The binder, an antibody Fv, covered a largely helical surface of a DUF3168 domain-containing protein from Pedobacter, where two stretches distant in sequence lay side by side. All structures here were modeled rather than measured, so every effect on binding is a prediction.

Target sequence: MSDYKDVFDMVTDVRKLIDVPAITALLGTGARVEASIKSTGPSVKGIIVNGLSISNTADQIGFGNVNCYAPAISSTVNGKTVLLADQETLSNLAKAVKPLIDGIYMTDFRVWVESLPTITQDTDGSYFANMTYRYQSIQNNFNNI

Starting binder: VH: QVQLVQSGAEVKKPGSSVKVSCKASGGTFGINEASWVRQAPGQGLEWMGWILTYVEIPNYAQKFQGRVIITADESSNTAYMELNSLKSEDTAVYYCAKADEDITKIDRKNGFELLGIWGQGTMVTVSS VL: DIVLTQTPLSLPVSLGDQASISCRSSQSLVDNDGNTLLHWYLQKPGQSPKLLIYKASERFSGVPDRFSGSGSGTDFTLKISRVEAEDLGVYFCSQSLSAEDETFGAGTKLELK

Predicted starting complex, target first:
Amino acid sequence: MSDYKDVFDMVTDVRKLIDVPAITALLGTGARVEASIKSTGPSVKGIIVNGLSISNTADQIGFGNVNCYAPAISSTVNGKTVLLADQETLSNLAKAVKPLIDGIYMTDFRVWVESLPTITQDTDGSYFANMTYRYQSIQNNFNNI
Amino acid sequence: QVQLVQSGAEVKKPGSSVKVSCKASGGTFGINEASWVRQAPGQGLEWMGWILTYVEIPNYAQKFQGRVIITADESSNTAYMELNSLKSEDTAVYYCAKADEDITKIDRKNGFELLGIWGQGTMVTVSS
Amino acid sequence: DIVLTQTPLSLPVSLGDQASISCRSSQSLVDNDGNTLLHWYLQKPGQSPKLLIYKASERFSGVPDRFSGSGSGTDFTLKISRVEAEDLGVYFCSQSLSAEDETFGAGTKLELK
Repeated sequence: MSDYKDVFDMVTDVRKLIDVPAITALLGTGARVEASIKSTGPSVKGIIVNGLSISNTADQIGFGNVNCYAPAISSTVNGKTVLLADQETLSNLAKAVKPLIDGIYMTDFRVWVESLPTITQDTDGSYFANMTYRYQSIQNNFNNI
Repeated sequence: QVQLVQSGAEVKKPGSSVKVSCKASGGTFGINEASWVRQAPGQGLEWMGWILTYVEIPNYAQKFQGRVIITADESSNTAYMELNSLKSEDTAVYYCAKADEDITKIDRKNGFELLGIWGQGTMVTVSS
Repeated sequence: DIVLTQTPLSLPVSLGDQASISCRSSQSLVDNDGNTLLHWYLQKPGQSPKLLIYKASERFSGVPDRFSGSGSGTDFTLKISRVEAEDLGVYFCSQSLSAEDETFGAGTKLELK
């Protein structure tokens, strides 16, 4: 067990909270819960956990994102193809993920949802539900209450 | 300790349906799955499916897809399994089960699928 | 699909014997994090199944130390160092590597000669 966490440790800790069989079943074949970068294309669901920062102090506080991806819905408007968010799928993914990381107390860290999910379009035209998390490293010496 | 208390035994005719309940007592399902496993007399264990109770999202074994409906009522801490179009082969004890929270606190990913807490079982007999 | 094969299907013993039960998997049960996702359950007559061993070798809470699990990859063994009357019943191996394939072995009945 490490007394000190870096951003990669934080992302790994949060990713593992989400990467459970119930979530992989919701995502379907070929989809992944991954750190930092989505390895699959825009037609495949996914969940991406990244890290923004973690403090270099005795009480380590960190922040990052959880992005739940679902393929865009194609629609035709005035003879043109338009990519729309699949709001129902994105909402279902976000609702399934949020309780897995919101107010969770593990042996050596705690994590909470900092901001509620919002829908964002990525540069490849895919959509994701973004939520942010707050992370606190817990060292045995500091948390005897 | 969380205990899982199931509804009582049922006798059914072929072609009918059965709905078995599983109530969490002394706690809740929390973020754990409620899993359903059945056992025909003298036979082994057969996985039917599960439900992620807090969002009421089920997953079904392929064998039961289309015949089983697994639901949950988070407010009553109760999961349900309904099996339709019953046949004599569906005569079995039906169990609900969930993970043990002591393990999932340490290793969530691997602990969710460890059925550490089991209901007492519900005998369903299908006979003409 | 992952297939679990248990041997023997029936294991007659005398009390005090050492017992050994095998489970073989059609695929490796090691996940990406190096965990071995093979588990053992005991079902005593007239009772619900109970978890005994998880992750191949870890004893569940309250399980006596006469039970031990071992194995790697695809071949797994449950041993009972000295069989007691309360150990009689059917032992199932189970895997959790694939959430969609929640597979149980056929069971091994531990019974008196």

Numbering runs sequentially along each chain. Binder residues are marked heavy or light, and each mutant was built on the parent sequence, the best design up to that point.

With heavy E113→Y engineered in, the target was predicted to find the binder an essentially unchanged partner. Both side chains rested against target P21 from CDR-H3, suggesting that this contact did not need a negative charge. The parent sequence kept its glutamate.

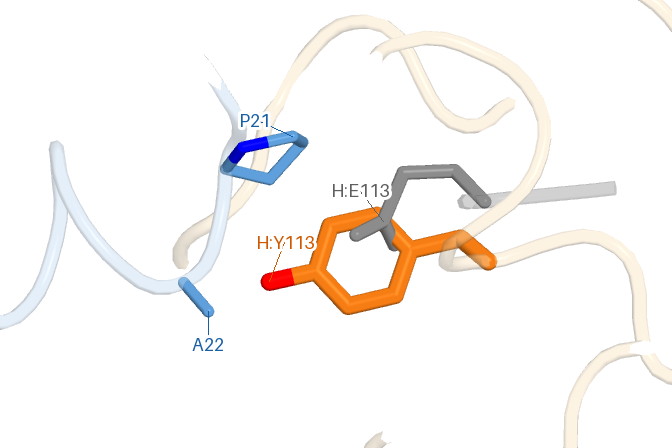
Heavy E113→Y beside target P21 and A22, with the old side chain gray, the new one orange and target residues blue. Throughout, dashed lines are the polar contacts of just the one model drawn; a bond that most other predictions lack is treated as absent in the text.

The heavy Y54→W/N59→S/K105→F mutant was modeled as a worse binder than the parent sequence. Heavy Y54 had hydrogen-bonded to the backbone of target A96 and lain against A96 and P99, while heavy N59 and K105 only grazed target A25 and M106, respectively. The mutant could not be placed reliably. Trading the tyrosine hydroxyl for a bulkier ring was a plausible cause, though it was not tested alone.

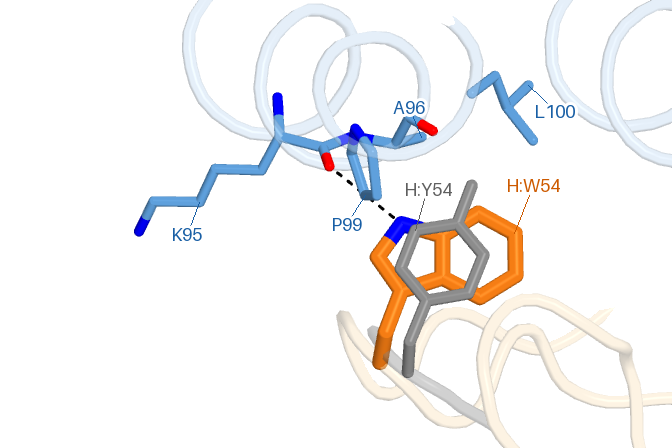
Heavy Y54→W with target K95, A96, P99 and L100.

Heavy V55→L/I106→M/R108→M was predicted to underperform the parent sequence by a wide margin. Heavy V55 had contacted target K95 and A96, and heavy I106 had brushed target M106. Heavy R108 had reached target L17, V20 and L100, hydrogen-bonding to the backbones of both leucines. Methionine cannot donate such bonds, which may explain why no dependable pose emerged.

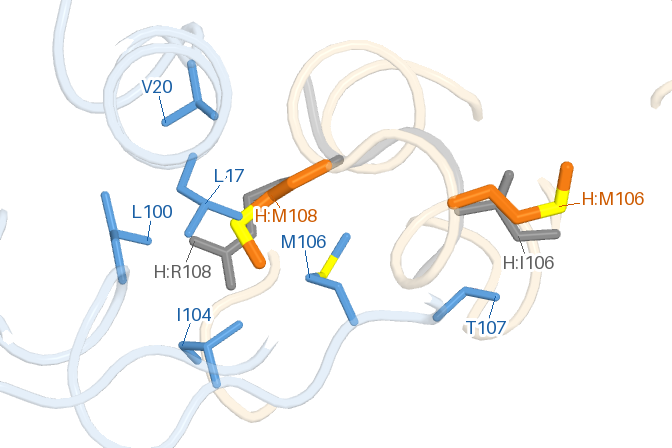
Heavy R108→M and I106→M with target L17, V20, L100, I104, M106 and T107.

Heavy N59→F/F112→Y/E113→D, compared with the parent sequence, was predicted to enhance affinity. Heavy F59 settled against target A25, which asparagine had hardly reached. Heavy Y112 kept target V20 and exchanged L100 for P21 and A22, while heavy D113 stayed on P21. Light D33 gained a salt bridge with target R15, though it also neared the like-charged target D19. Fuller coverage of small nonpolar side chains probably helped, but no edit could be credited alone. All three entered the parent sequence.

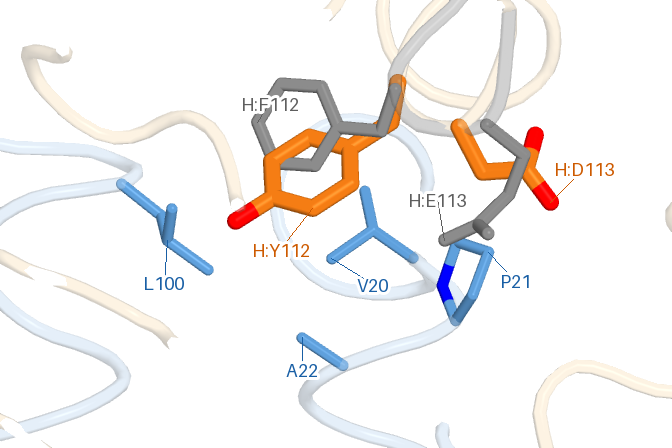
Heavy F112→Y and E113→D with target V20, P21, A22 and L100.

The modeled complex suggested that heavy E33→I/T104→Q tightened binding. By now heavy E33 only skimmed target A22, as did the isoleucine, and heavy Q104 lost the threonine's faint contact with target M106. The gains lay elsewhere: heavy Y112 reached target L100, and heavy D113 hydrogen-bonded to the A22 backbone. Heavy I31 lost target L100, heavy I57 lost L26, and heavy R108 lost its bond to L17. Removing a charge beside a nonpolar patch may have helped, though the contacts did not settle this. Both edits were carried forward.

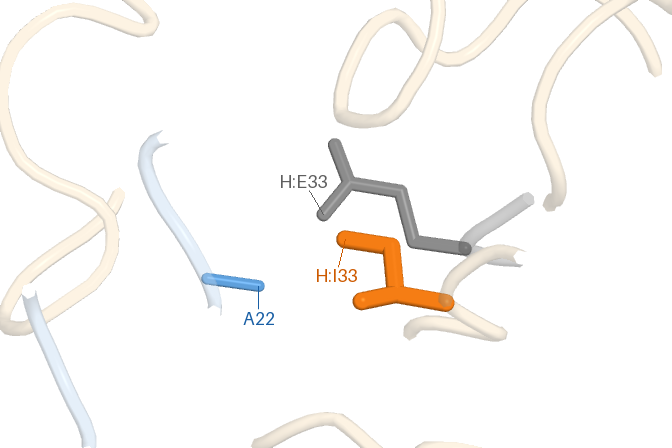
Heavy E33→I beside target A22.

Bearing heavy V55→I/D113→P and light A99→V, the binder was expected to bind much less strongly. Heavy V55 had touched target K95, and both heavy D113 and light A99 had met target P21. No trustworthy pose remained. Proline could not reproduce the aspartate's bond to target A22, and either larger aliphatic side chain might have crowded its site.

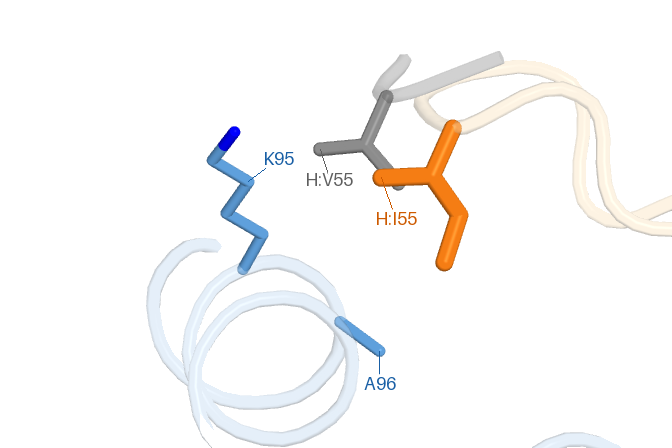
Heavy V55→I with target K95 and A96.

Given heavy V55→A/F59→S, the target was predicted to find the binder a far looser partner. Heavy A55 still reached target K95, but heavy S59 lost target A25. Heavy I33 and W50 picked up contacts, yet W50 left target L26, light A99 left P21, and heavy D113 lost its bond to A22. Removing the phenyl ring was the likelier cause, although both edits reduced nonpolar surface.

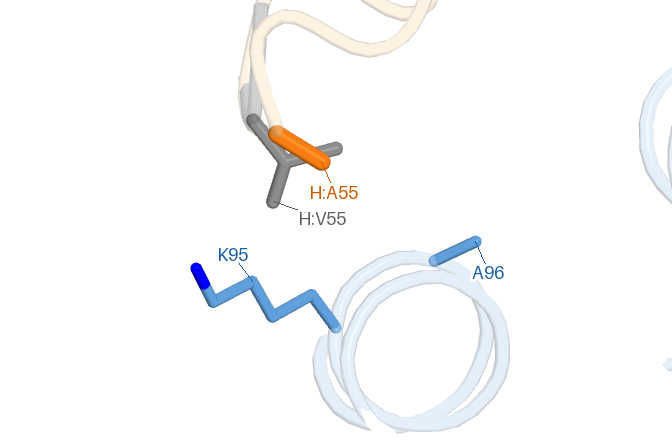
Heavy V55→A with target K95 and A96.

The heavy I57→V/R108→K mutant was computed to be a far worse binder than the parent sequence. Heavy I57 had rested on target N92, and heavy R108 had lain against target L17 and L100, bonding to the L100 backbone. The model found no convincing placement. Lysine kept the charge, so the arginine's reach and flat, hydrogen-bonding head may have mattered, unless the shorter valine was responsible.

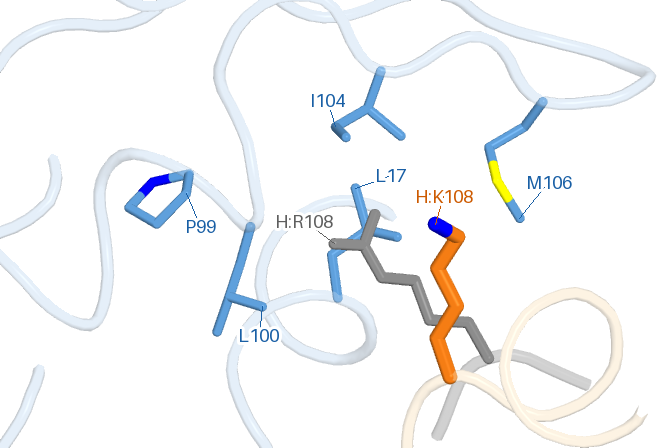
Heavy R108→K with target L17, P99, L100, I104 and M106.

Heavy I31→L/K109→F/D113→I stood far below the parent sequence in predicted binding, and its pose was uncertain. Heavy I31 had contacted target P99, and heavy K109 had formed a salt bridge with target D19 despite the nearby positive target R15. The new side chains could supply neither that bridge nor the heavy D113 bond to target A22, a plausible double cost.

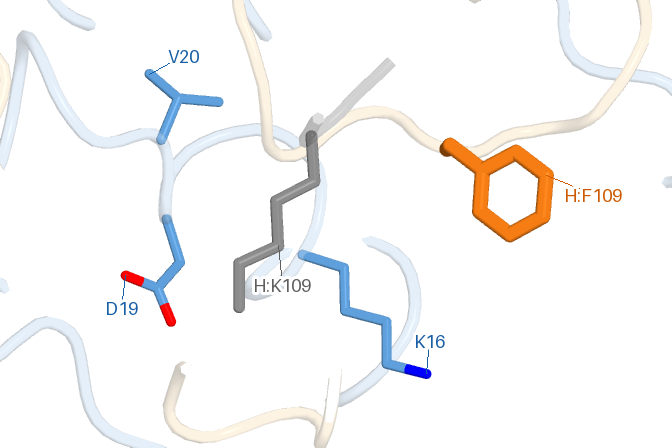
Heavy K109→F, laid onto the earlier design's pose, with target K16, D19 and V20.

Heavy I31→V/Y112→A with light A99→I was predicted to reduce affinity sharply. Heavy Y112 had spanned target V20, A22 and L100, while heavy I31 met target P99 and light A99 met P21. The mutant had no reliable pose. Alanine probably left the nonpolar patch uncovered, and the light-chain isoleucine may have been too large.

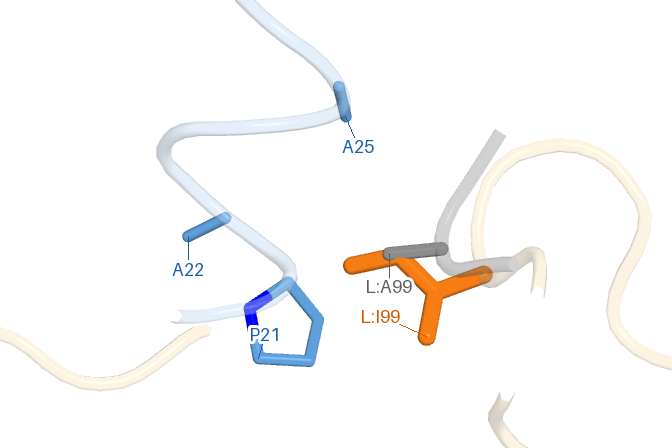
Light A99→I with target P21, A22 and A25.

Modeling suggested that light N32→D greatly loosened binding. Neither side chain held a steady contact with the target. Light E100 lost target A25 and heavy W50 gained it, which hardly explained so large a drop. An extra negative charge next to light D33, itself near target D19, was one possible reason.

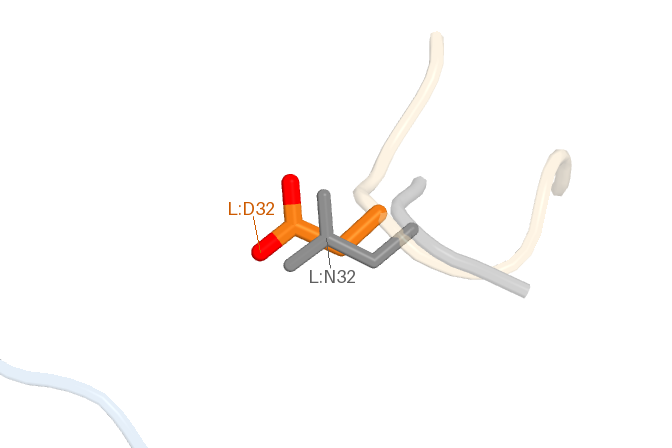
Light N32→D, with no target residue close enough to be drawn.

Carrying heavy Y112→I and light S96→G, the binder was expected to bind with about the same strength. Heavy I112 kept only target V20, and light G96 grazed target P21 as serine had. Heavy D113 lost its bond to target A22, but heavy W50 gained A25, light N32 hydrogen-bonded to D19, and light D33 reached K16. These gains may have offset the losses, and an aromatic ring at heavy 112 appeared dispensable in this setting. The parent sequence stayed as it was.

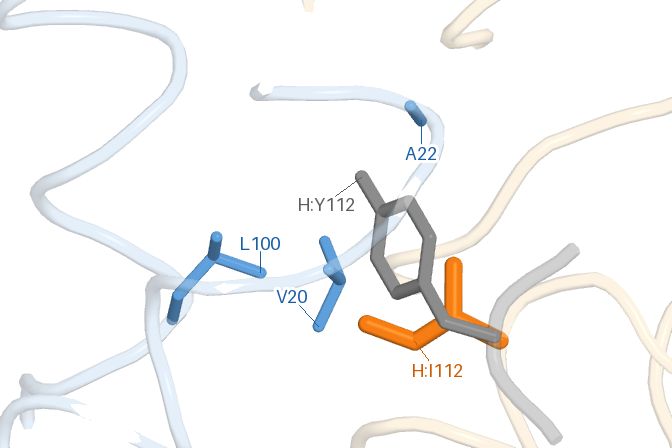
Heavy Y112→I with target V20, A22 and L100.

With heavy W50→H/Y112→S introduced, the target was predicted to find the binder a much looser partner. Heavy W50 had covered target A22 and L26, and heavy Y112 had met A22 along with V20 and L100. No credible pose was found. Two smaller, more polar side chains presumably suited this hydrophobic surface poorly.

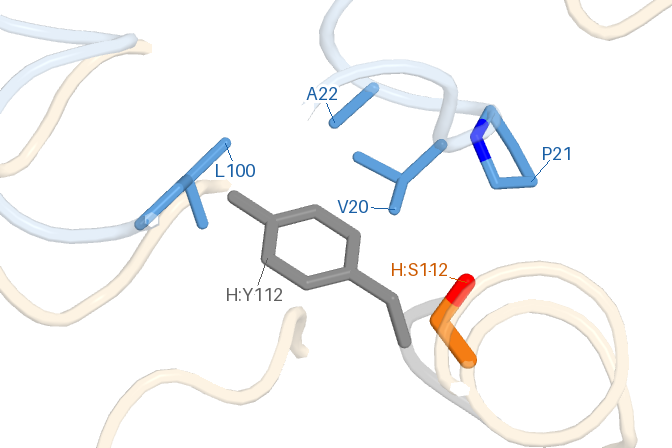
Heavy Y112→S with target V20, P21, A22 and L100.

The light E100→L mutant was modeled as a far worse binder than the parent sequence. The glutamate had leaned on target A25, whereas the leucine mutant could not be positioned with confidence. That contact alone did not explain the result; the carboxylate may have supported CDR-L3 or favored an exposed site.

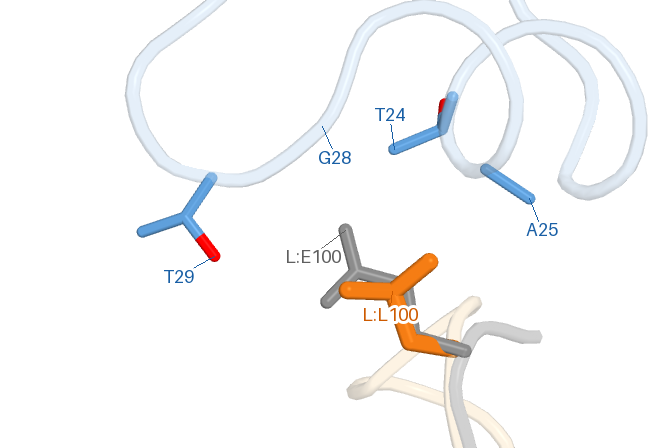
Light E100→L with target T24, A25, G28 and T29.

Heavy I31→V/R108→N/D113→I was predicted to fall well short of the parent sequence, and gave no dependable pose. Valine shortened the side chain facing target P99, asparagine was probably too short to bridge target L17 and L100, and isoleucine could not hydrogen-bond to target A22. Their separate costs remained unknown.

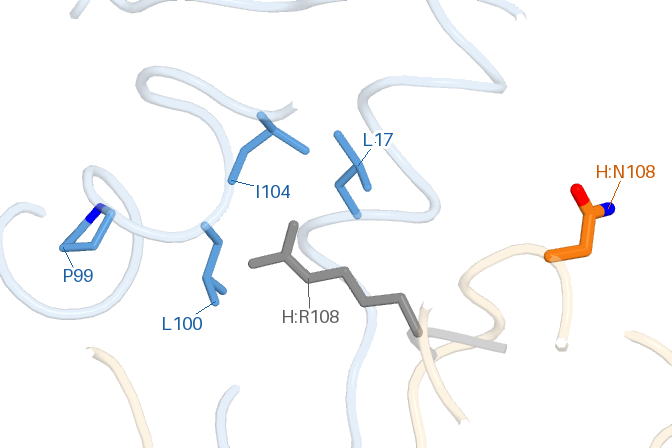
Heavy R108→N, laid onto the earlier design's pose, with target L17, P99, L100 and I104.

Heavy L52→M, compared with the parent sequence, was predicted to enhance affinity. Leucine had only brushed target A22, L26 and A96, whereas methionine nestled against A22, I23 and L26. Its longer, flexible chain apparently fitted this nonpolar spot better. Heavy R108 regained target V20 and its bond to L17, and light N32 bonded to D19, while heavy W50 gave up L26. The edit was kept.

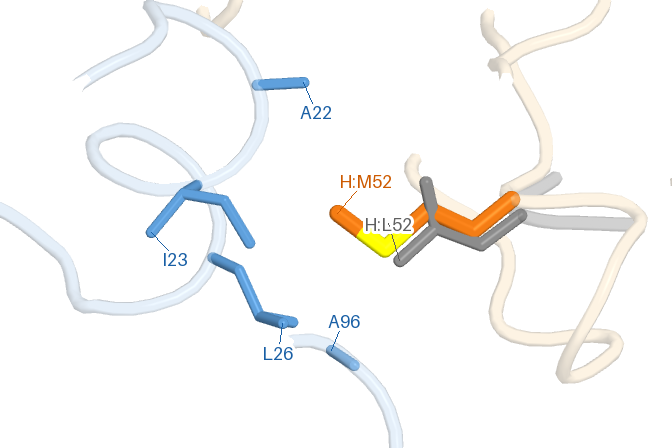
Heavy L52→M with target A22, I23, L26 and A96.

This mutant was the best design overall, carrying heavy E33→I/L52→M/N59→F/T104→Q/F112→Y/E113→D. Its predicted binding was far better than that of the start, with moderate confidence in the interface.

Final binder: VH: QVQLVQSGAEVKKPGSSVKVSCKASGGTFGINIASWVRQAPGQGLEWMGWIMTYVEIPFYAQKFQGRVIITADESSNTAYMELNSLKSEDTAVYYCAKADEDIQKIDRKNGYDLLGIWGQGTMVTVSS VL: DIVLTQTPLSLPVSLGDQASISCRSSQSLVDNDGNTLLHWYLQKPGQSPKLLIYKASERFSGVPDRFSGSGSGTDFTLKISRVEAEDLGVYFCSQSLSAEDETFGAGTKLELK

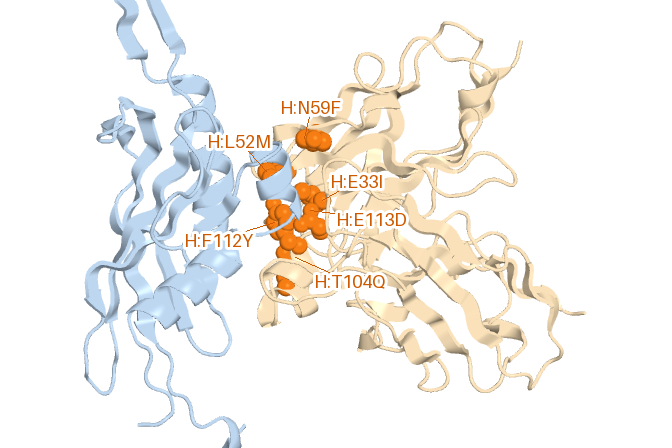
The whole final complex, with the target pale blue, the binder pale orange and side chains that differ from the start as orange spheres.

Overall, the predictions favored nonpolar coverage of target V20 to L26: methionine at heavy 52, tryptophan at heavy 50, phenylalanine at heavy 59 and a sizeable hydrophobic side chain at heavy 112. Heavy I31, Y54 and V55 covered the second stretch, from target K95 to L100. The favored polar partners were heavy R108 for the backbones of target L17 and L100, heavy Y54 for A96, heavy D113 for A22, heavy K109 and light N32 for D19, and light D33 for R15.

The predictions argued most directly against aspartate at light 32 and leucine at light 100. Replacing heavy R108 or V55, putting alanine or serine at heavy 112, and enlarging light A99 also fared badly, but only in combination with other edits, so those cautions were less certain.